Target, DUF7660 domain-containing protein from Eubacteriales: MENPVEQINNIANMDDFLNFVVRLAMDSKEHPEEWANTTITDYLGQMASWVDDCSVFDDTVDWEKVDYKTFAKILYMGKIYE
Starting antibody Fv, heavy chain (VH) and light chain (VL): VH: QVQLQESGPGLVKPSETLSLTCTVSGGSSSKKLHAYGWIRQPPGKGLEWIGSIPGEFFTAYNPSLKSRVTISVDTSKNQFSLKMNSMTAADTAVYYCARFERRKEFGTRPRSRLYIAYWGQGTLVTVSS VL: QSALTQPPSVSGAPGQRVAISCTGSSANIGKGNAFHWYQQLPRTAPKLLIYGNNQRASGVPDRFSGSQSGTSASLVITGLQPEDEADYFCQSVDRSLRSVVFGTGTKVTVL

Predicted starting complex, target first:
Amino acid sequence: MENPVEQINNIANMDDFLNFVVRLAMDSKEHPEEWANTTITDYLGQMASWVDDCSVFDDTVDWEKVDYKTFAKILYMGKIYE
Amino acid sequence: QVQLQESGPGLVKPSETLSLTCTVSGGSSSKKLHAYGWIRQPPGKGLEWIGSIPGEFFTAYNPSLKSRVTISVDTSKNQFSLKMNSMTAADTAVYYCARFERRKEFGTRPRSRLYIAYWGQGTLVTVSS
Amino acid sequence: QSALTQPPSVSGAPGQRVAISCTGSSANIGKGNAFHWYQQLPRTAPKLLIYGNNQRASGVPDRFSGSQSGTSASLVITGLQPEDEADYFCQSVDRSLRSVVFGTGTKVTVL
């Protein structure tokens, strides 16, 4: 998956978000060896773990108003977080 | 398996910038470099967390050091670095690079946080005129 | 200033039991976060001993055990051995300080 961080940072609307989600889904099929979390349980668990860590260490996110960009970050971190 | 190697100068003059590099080996995938960071220990004293890269979108820093610390990564070389400005004698310490991990927990909210699974050997940095 | 307080030293004869306390100085330590423990042998880097309050790292003998209650944690060494003579540090997260925090350290001396 090329330049996922750049794509996420450029998400401005629902269409950009949906394009990213579809790309991430296809990445899981085409490049499974690049995924740290390969079960649904591991994927969802690490999404939660990243959100909890981010809430402690990064005070720039308003968790009461999660936008598409933040949502895409969460979905991406389920792939790579450990 | 994972091995961490610090490199950089052992002596830094007051007010100068410390620059250290950690080379990660024994890891099988570049996608797993996100949980690394730095810890220091003044001689004969306790441990102090400097910061870590828990993910792509932010770097977690000790707030007491944040204004003069930068941690960056070079994935092409399997390396990450520490830059610390305005060094003083109080910054004399052994500097460790570290791999942070966390136990996976299922069925409960995350309670296990970053712990240090692997430590480098450490490199002594002396700040002296 | 450390957010986690440990006794400066404890000692015991071989075969005895020693316990090391780790006490949070803030109500935000331990809330949803676990305690971890490191052993630092003389002139070496620390190594992971206990993670997630009570899980032994690979290769750690079962004479080492950990527990947590509220903002405090305890490391217990039973059957104390000469090679257990080291410095021991607890570690957690203080959510209000937005920091990984270490304890003040405890030297274990084997008599």
């Amino acid at each position: 998956m090329e330049n996922p961080v750049e794509q996420i940072n450029n998400i401005a609307n629902m269409d950009d978000f949906l394009n990213f989600v579809v790309r991430l889904a296809m990445d899981s099929k085409e490049h499974p060896e690049e995924w740290a979390n390969t079960t649904i349980t591991d994927y969802l668990g690490q999404m939660a773990s990243w959100v909890d860590d981010c809430s402690v260490f990064d005070d720039t996110v308003d968790w009461e108003k999660v936008d598409y960009k933040t949502f895409a970050k969460i979905l991406y971190m389920g792939k790579i977080y450990e | 398996q994972v091995q961490l190697q610090e490199s950089g100068p052992g002596l830094v003059k007051p007010s100068e910038t410390l620059s250290l590099t950690c080379t990660v080996s024994g890891g099988s995938s570049s996608k797993k470099l996100h949980a690394y960071g730095w810890i220091r220990q003044p001689p004969g004293k306790g441990l102090e967390w400097i910061g870590s890269i828990p993910g792509e979108f932010f770097t977690a820093y000790n707030p007491s050091l944040k204004s003069r610390v930068t941690i960056s990564v070079d994935t092409s070389k399997n390396q990450f670095s520490l830059k610390m400005n305005s060094m003083t004698a109080a910054d004399t310490a052994v500097y460790y690079c570290a791999r942070f991990e966390r136990r996976k927990e299922f069925g409960t909210r995350p309670r296990s946080r970053l712990y240090i699974a692997y430590w480098g050997q450490g490199t002594l940095v002396t700040v002296s005129s | 200033q450390s957010a986690l307080t440990q006794p400066p030293s404890v000692s015991g004869a071989p075969g005895q039991r020693v316990a090391i306390s780790c006490t949070g100085s803030s109500a935000n330590i331990g809330k949803g976060n676990a305690f971890h423990w490191y052993q630092q042998l003389p002139r070496t880097a620390p190594k992971l001993l206990i993670y997630g309050n009570n899980q032994r790292a690979s290769g750690v003998p079962d004479r080492f055990s950990g527990s947590q209650s509220g903002t405090s944690a305890s490391l217990v060494i039973t059957g104390l051995q000469p090679e257990d003579e080291a410095d021991y540090f607890c570690q957690s997260v203080d959510r209000s300080l937005r920091s990984v925090v270490f304890g003040t350290g405890t030297k274990v001396t084997v008599l």

Both chains are numbered sequentially from their own first residue. The binding outcomes here, like the structures, are predictions computed from modeled complexes, not measurements.

The site on the target is mostly helical. Val5, Ile8, Phe57, Tyr76, Met77 and Ile80 give it a greasy surface, and acids surround that surface: Glu33, Glu34, Asp42, Asp52, Asp53, Asp58, Asp59 and Glu82. In the starting model, heavy-chain Phe57 and Phe58 in CDR-H2 covered much of the greasy part. Heavy-chain Arg102 and Lys104 in CDR-H3 formed salt bridges with Asp53 and Asp42, and light-chain Arg95 formed one with Asp52.

## Mutant 1: heavy-chain 33, 35, 106 and 112

Four heavy-chain edits came together: leucine 33 to serine and alanine 35 to methionine in CDR-H1, and phenylalanine 106 to tryptophan and serine 112 to histidine in CDR-H3. The mutant ranked better in silico than the starting design and became the template. Leu33 had made no steady contact; at Ser33 the backbone now hydrogen-bonded with the backbone of Ile80 and Glu82. Trp106 kept Phe106's contacts with Thr41 and Asp42, reached Gly45 and Gln46, and added a hydrogen bond to Asp42. His112 settled against Asp52 and Val56, while Met35 made only slight contact. Tryptophan's larger aromatic surface may have helped, but the four effects cannot be separated.

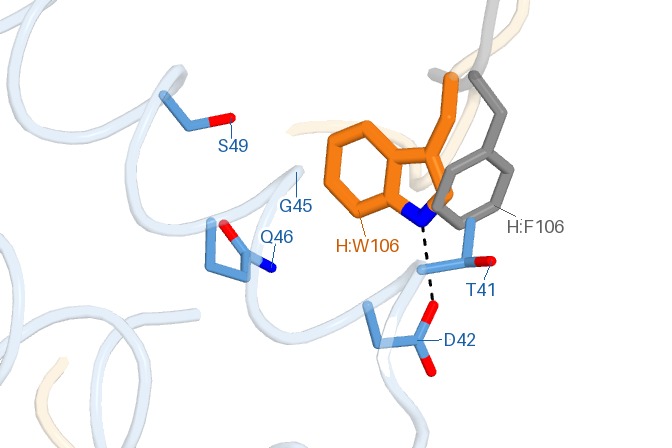
Heavy-chain phenylalanine 106 (gray) to tryptophan (orange), with target residues Thr41, Asp42, Gly45, Gln46 and Ser49 in blue. Here and below, any dashes link polar atoms that lie close in one sampled model; the discussion ignores those that don't recur across predictions.

## Mutant 2: heavy-chain 102

The single edit was arginine 102 to histidine in heavy-chain CDR-H3. Computed binding went up, and His102 was carried forward. Arg102 had held a salt bridge with Asp53. His102 gave that up for a hydrogen bond to the same acid, another to the backbone of Glu82, and packing against Ser49 and Tyr81. A plausible reading is that a compact ring able to both stack and hydrogen-bond suits this spot better than a long charged chain.

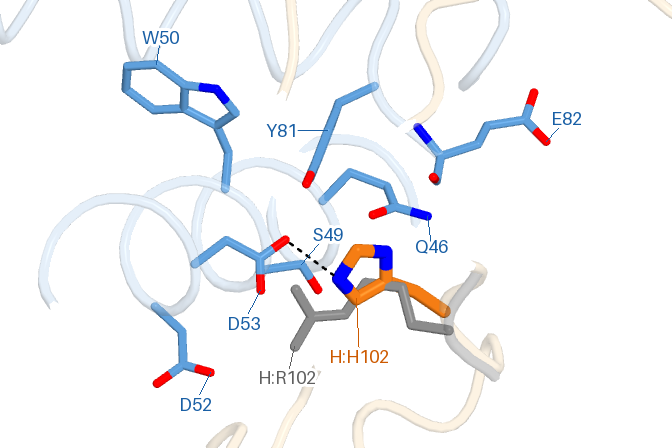
Heavy-chain arginine 102 to histidine, with target residues Asp53, Ser49, Tyr81 and Glu82 among those drawn.

## Mutant 3: heavy-chain 54 and 60

Two heavy-chain CDR-H2 edits were made: proline 54 to threonine and alanine 60 to glycine. The pair is predicted to be advantageous, and both stayed in the template. Pro54 had used its backbone to hydrogen-bond Trp50 and had packed on Cys54; Thr54 hydrogen-bonded Trp50 and lay against both Trp50 and Tyr81. Gly60 kept only a light touch on Phe57, which Ala60 had packed against. Nearby, heavy-chain Phe58 moved onto Trp50 and Cys54, and heavy-chain Lys66 formed a salt bridge with Asp59. Threonine's hydroxyl, which proline lacks, may have contributed, though the pair was never split.

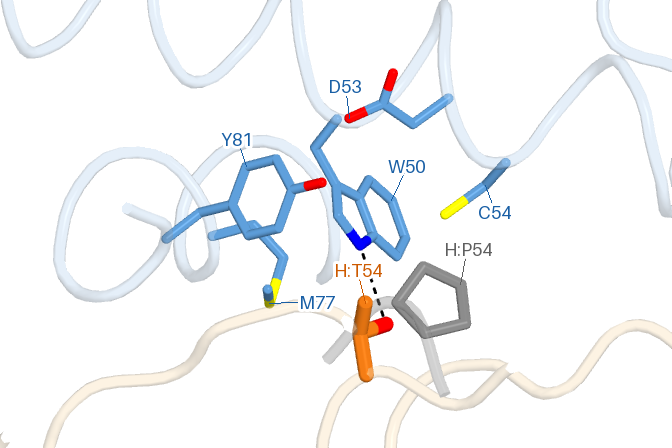
Heavy-chain proline 54 to threonine, with target residues Trp50, Cys54 and Tyr81 among those drawn.

## Mutant 4: heavy-chain 57, light-chain 35 and 100

This mutant combined heavy-chain phenylalanine 57 to leucine with two light-chain edits, phenylalanine 35 to valine and valine 100 to aspartate. It outperformed the template in silico, so all three edits were kept. Leu57 still packed on Val5, Tyr76 and Met77, and also met Ile8 and Lys73. Light-chain position 35 made no steady contact before or after, and Asp100 only grazed Phe57, where Val100 had packed. Heavy-chain Lys104 again paired with Asp42. Leucine's smaller side chain may fit this greasy pocket more closely, but the light-chain edits could also have mattered.

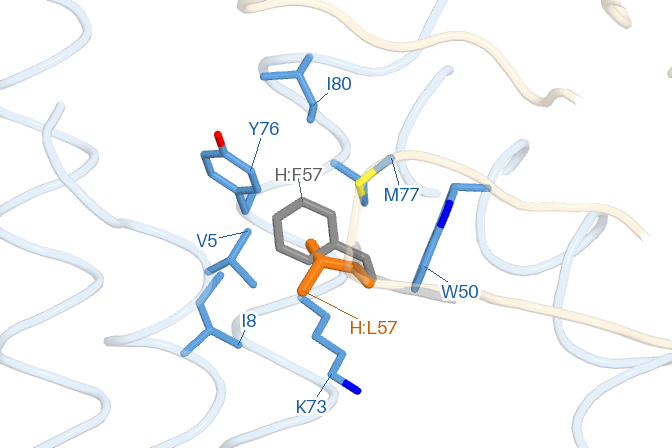
Heavy-chain phenylalanine 57 to leucine, with target residues Val5, Ile8, Lys73, Tyr76 and Met77 among those drawn.

## Mutant 5: light-chain 99

Light-chain serine 99 to alanine, in CDR-L3, was tried alone. Computed binding was essentially unchanged, and the template stayed as it was. Both side chains made only a slight contact with Phe57. Losing one hydroxyl probably matters little where so little is touched.

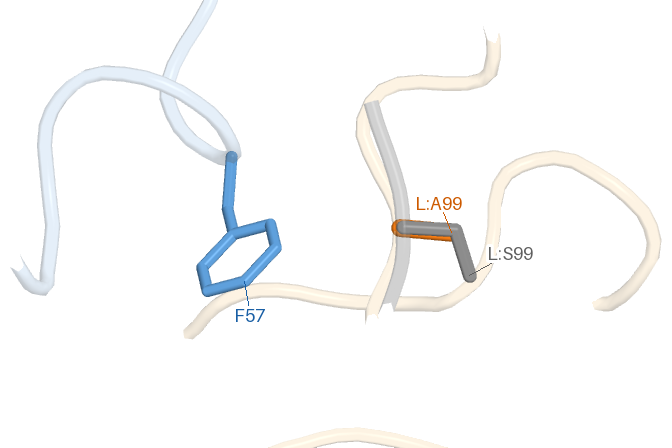
Light-chain serine 99 to alanine, with target residue Phe57.

## Mutant 6: heavy-chain 33, 57, 58 and 114

Four heavy-chain edits were combined: serine 33 to tyrosine, leucine 57 to methionine, phenylalanine 58 to methionine and leucine 114 to proline. The set is predicted to be strongly damaging and was dropped. Tyr33 packed on Tyr76, Met77 and Ile80, but the backbone hydrogen bonds to Ile80 and Glu82 disappeared. Met57 lost Val5 and Ile8, Met58 lost Trp50, and Pro114 still packed on Asp53. Heavy-chain Lys31 also lost its salt bridge with Glu34. Tyrosine's bulk may have pushed CDR-H1 out of place, though no single edit can be blamed.

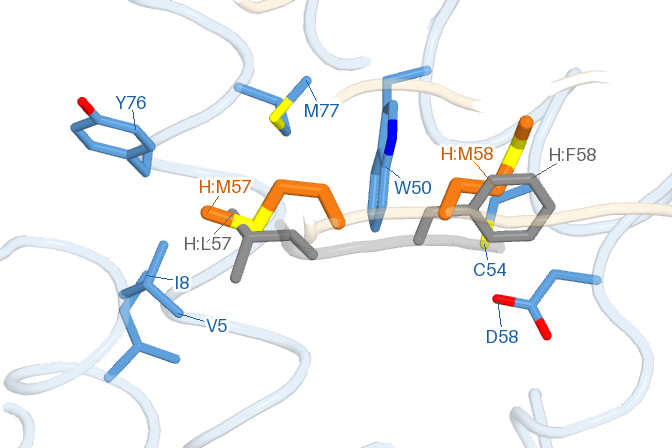
Heavy-chain leucine 57 and phenylalanine 58, both to methionine, with target residues Val5, Ile8, Trp50 and Cys54 among those drawn.

## Mutant 7: heavy-chain 28 and 56, light-chain 100

The edits were heavy-chain serine 28 to arginine, heavy-chain glutamate 56 to leucine and light-chain aspartate 100 to leucine. Together they ranked worse than the template, which was retained. Ser28 had hydrogen-bonded Glu82, whereas Arg28 found no steady partner despite its charge. Leu56 packed on Val5 just as Glu56 had, and light-chain Leu100 still only brushed Phe57. The lost hydrogen bond is the clearest change, but it may not be the whole cause.

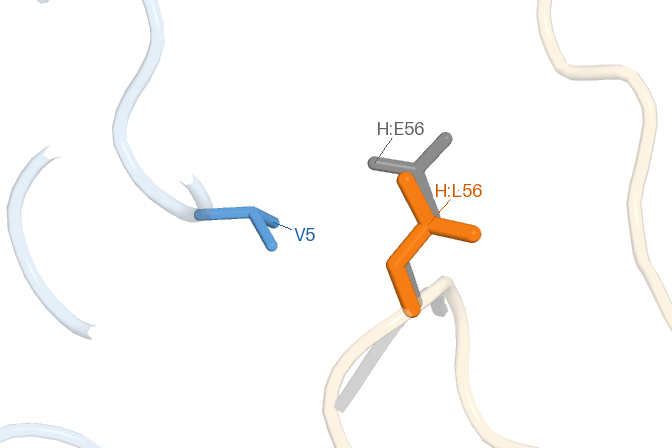
Heavy-chain glutamate 56 to leucine, with target residue Val5.

## Mutant 8: heavy-chain 56, 57 and 110

Three heavy-chain edits were made: glutamate 56 to glycine, leucine 57 to isoleucine and proline 110 to glycine. Computed binding went down sharply, and none was kept. Gly56 no longer reached Val5. Ile57 held Val5 and Tyr76 but lost Ile8, Lys73 and Met77, and Gly110 let go of Ala48 and barely met Asp52. The Lys31 salt bridge with Glu34 went too. Glycine has no side chain to pack with, which probably accounts for part of the loss.

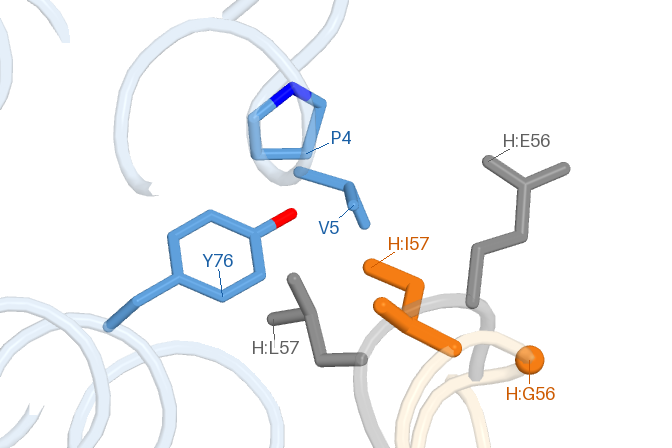
Heavy-chain leucine 57 to isoleucine and glutamate 56 to glycine, the old binder laid onto the new pose, with target residues Pro4, Val5 and Tyr76.

## Mutant 9: heavy-chain 33, 54 and 57, light-chain 99

Here heavy-chain serine 33 became tryptophan, threonine 54 alanine and leucine 57 proline, along with light-chain serine 99 to aspartate. The mutant scored far below the template and was set aside. Trp33 kept a backbone hydrogen bond to Glu82 but not the one to Ile80. Ala54 lost its packing on Trp50, and Pro57 held only Val5 of Leu57's five partners. Light-chain Asp99 made slight contacts, and light-chain Arg95 gained hydrogen bonds to Ser55 and the backbone of Asp52. These gains did not offset the losses; proline's smaller greasy surface may be one reason.

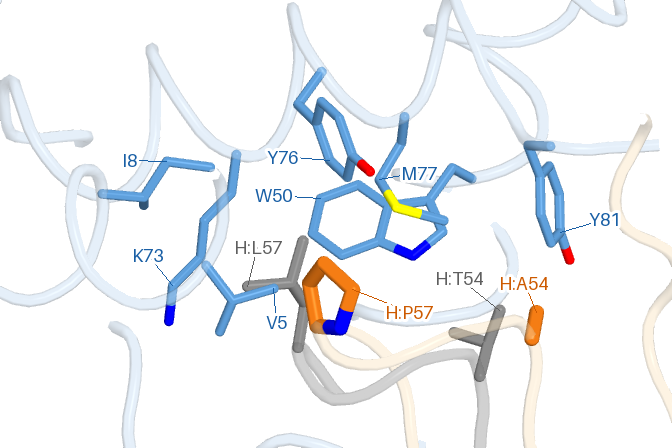
Heavy-chain leucine 57 to proline and threonine 54 to alanine, with target residues Val5, Ile8, Trp50, Tyr76 and Met77 among those drawn.

## Mutant 10: heavy-chain 57

Heavy-chain leucine 57 to tryptophan was tested alone. It underperformed the template in silico, so Leu57 remained. Trp57 kept all five of leucine's partners and even hydrogen-bonded Asn9, while heavy-chain Thr54 came off Trp50. The contact list does not readily explain the drop; tryptophan's bulk may strain its surroundings.

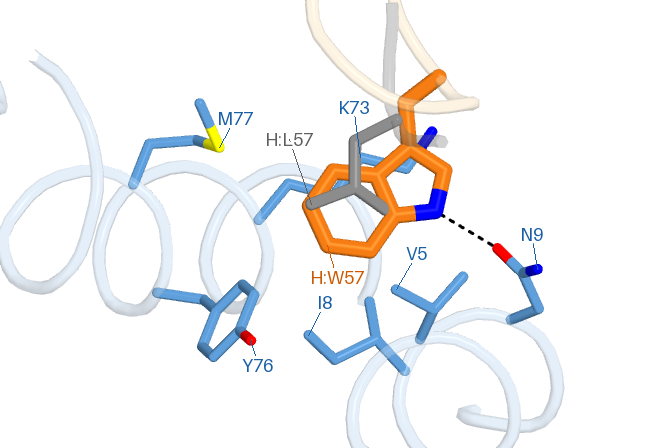
Heavy-chain leucine 57 to tryptophan, with target residues Val5, Ile8, Asn9, Lys73, Tyr76 and Met77.

## Mutant 11: heavy-chain 32 and 102

Two heavy-chain edits were paired: lysine 32 to arginine and histidine 102 to phenylalanine. The pair is predicted to be severely damaging and was not adopted. Arg32 looked well placed, with a salt bridge to Glu82 and hydrogen bonds to the backbone of Glu33 and Trp35. Phe102 packed on Gln46, Ser49 and Tyr81 but lost the hydrogen bond His102 had made to Gln46. Phenylalanine's side chain cannot replace that bond, which may matter, yet the contacts alone do not account for so large a fall.

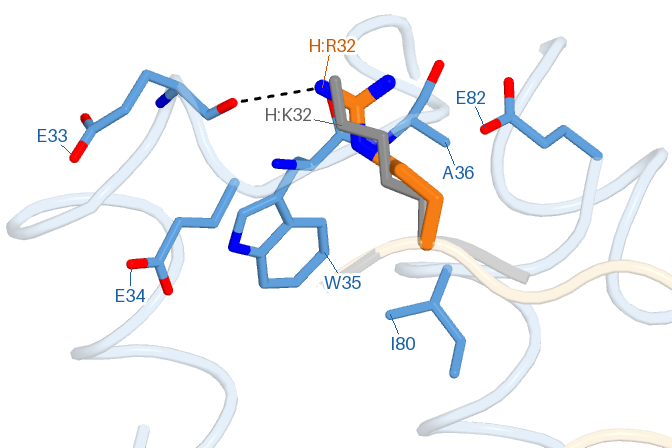
Heavy-chain lysine 32 to arginine, with target residues Glu33, Glu34, Trp35, Ala36, Ile80 and Glu82.

## Mutant 12: heavy-chain 56, light-chain 99

Heavy-chain glutamate 56 to lysine was joined by light-chain serine 99 to asparagine. The pair is predicted to be tolerated, with no real change, and the template stood. Lys56 packed on Val5 as Glu56 had, and light-chain Asn99 still only skimmed Phe57. Since Val5 is uncharged, the charge at position 56 may count for little.

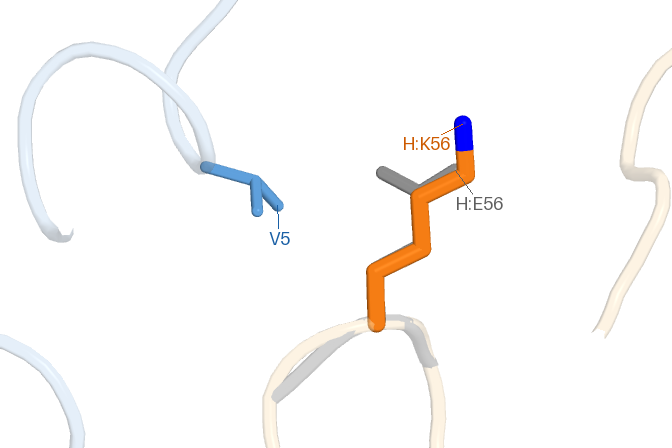
Heavy-chain glutamate 56 to lysine, with target residue Val5.

## Mutant 13: heavy-chain 32, 34, 104 and 111

Four heavy-chain edits came at once: lysine 32 to leucine, histidine 34 to leucine, lysine 104 to aspartate and arginine 111 to phenylalanine. Computed binding fell steeply, and the template was unchanged. Leu32 lost Glu34, Ala36 and Glu82, while Leu34 still packed on Glu82. Asp104 lost the salt bridge with Asp42, and Phe111 touched Asp52 as lightly as Arg111 had. Putting an acid near Asp42 probably adds repulsion, though the other edits share the doubt.

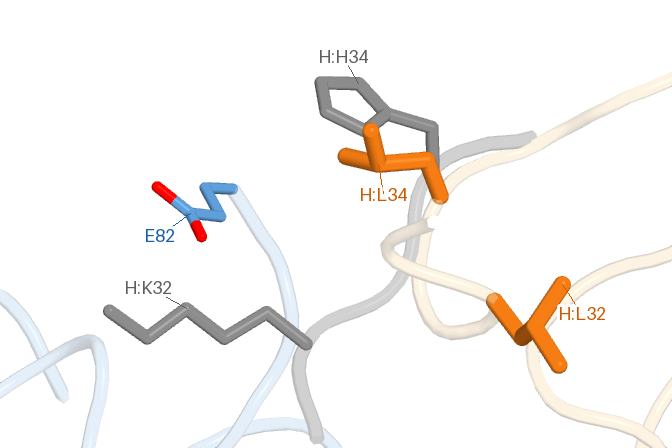
Heavy-chain lysine 32 and histidine 34, both to leucine, the old binder laid onto the new pose, with target residue Glu82.

## Mutant 14: heavy-chain 58

Only heavy-chain phenylalanine 58 changed, to isoleucine. The mutant ranked worse than the template, so Phe58 stayed. Phe58 had packed on Trp50, Cys54 and Phe57; Ile58 merely touched Cys54. Isoleucine lacks the flat aromatic ring, which likely explains the lost packing.

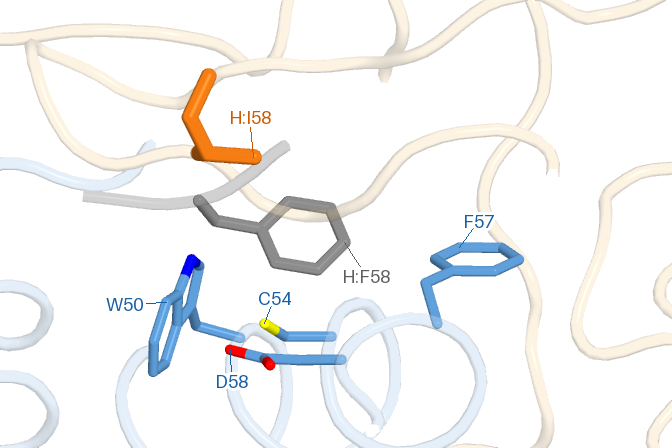
Heavy-chain phenylalanine 58 to isoleucine, with target residues Trp50, Cys54, Phe57 and Asp58.

## Mutant 15: heavy-chain 56, 58, 106 and 114

The heavy-chain edits were glutamate 56 to aspartate, phenylalanine 58 to leucine, tryptophan 106 to tyrosine and leucine 114 to serine. Together they scored far below the template and were rejected. Asp56 kept Val5. Leu58 retained only a faint contact with Cys54, and Tyr106 kept its hydrogen bond to Asp42 but lost Gln46. Ser114 exchanged packing on Asp53 for a hydrogen bond. The lost aromatic packing at 58 is a likely contributor, not a proven one.

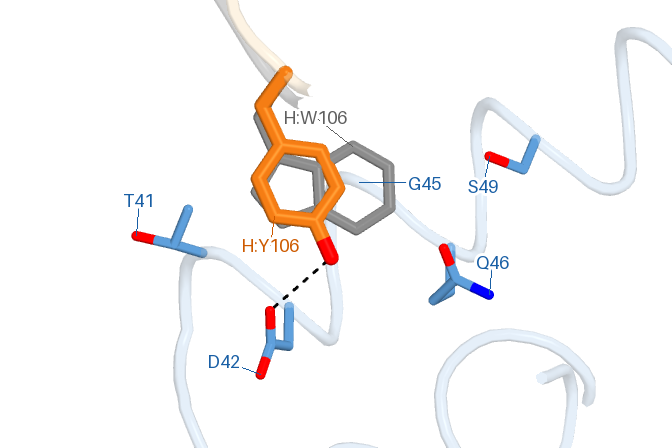
Heavy-chain tryptophan 106 to tyrosine, with target residues Thr41, Asp42, Gly45, Gln46 and Ser49.

## Mutant 16: heavy-chain 32 and 116, light-chain 57

This mutant joined heavy-chain lysine 32 to serine and isoleucine 116 to phenylalanine with light-chain alanine 57 to proline. It ranked worse, and the template was kept. Ser32 hydrogen-bonded Glu82 but lost Glu34 and Ala36. Positions 116 and light-chain 57 made no steady contact in either version. Serine is short and uncharged, so it probably serves this acidic edge less well than lysine.

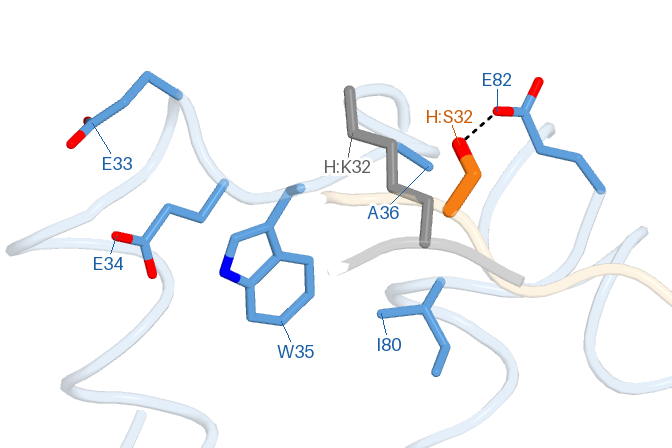
Heavy-chain lysine 32 to serine, with target residues Glu33, Glu34, Trp35, Ala36, Ile80 and Glu82.

## The final design

The best design overall was mutant 4, which carries every edit from the first four mutants and is predicted to bind far better than the starting design: VH: QVQLQESGPGLVKPSETLSLTCTVSGGSSSKKSHMYGWIRQPPGKGLEWIGSITGELFTGYNPSLKSRVTISVDTSKNQFSLKMNSMTAADTAVYYCARFEHRKEWGTRPRHRLYIAYWGQGTLVTVSS VL: QSALTQPPSVSGAPGQRVAISCTGSSANIGKGNAVHWYQQLPRTAPKLLIYGNNQRASGVPDRFSGSQSGTSASLVITGLQPEDEADYFCQSVDRSLRSDVFGTGTKVTVL

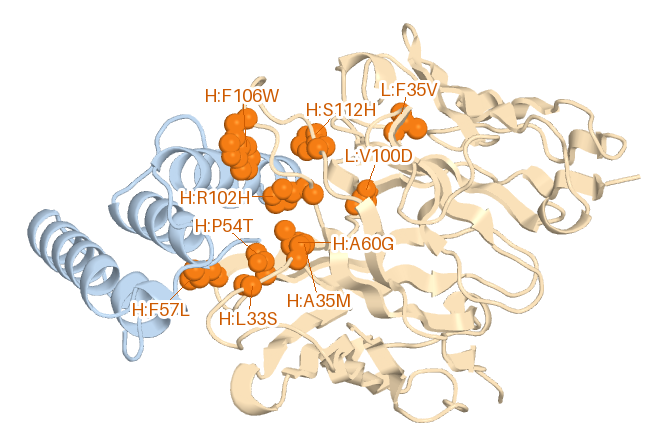
The whole final complex, target in pale blue and binder in pale orange, with side chains that differ from the start shown as orange spheres.

## What this target wants from a binder

The predictions favor a fitted greasy contact in heavy-chain CDR-H2. Leucine at 57 suits the pocket of Val5, Ile8, Tyr76 and Met77; tryptophan alone ranked worse there, and methionine, isoleucine and proline appeared only in failing combinations. Position 58 favors phenylalanine against Trp50, Cys54 and Phe57, since isoleucine alone ranked worse. Threonine at 54 looks suitable, with less certainty.

In heavy-chain CDR-H3, histidine at 102 is well supported over arginine. Tryptophan at 106, against Thr41, Asp42, Gly45 and Gln46, and lysine at 104, facing Asp42, are reasonable choices, but their evidence comes from grouped edits. In CDR-H1, the models favor a small residue at 33, where the backbone meets Ile80 and Glu82, and lysine at 32 near Glu34 and Glu82.

What to avoid, on these predictions, is bulk at 33, lost aromaticity at 58 and, more tentatively, an acid at 104. Heavy-chain 56 and light-chain 99 tolerated some changes, so they offer less to gain. More contacts did not guarantee a better rank, as tryptophan at 57 showed.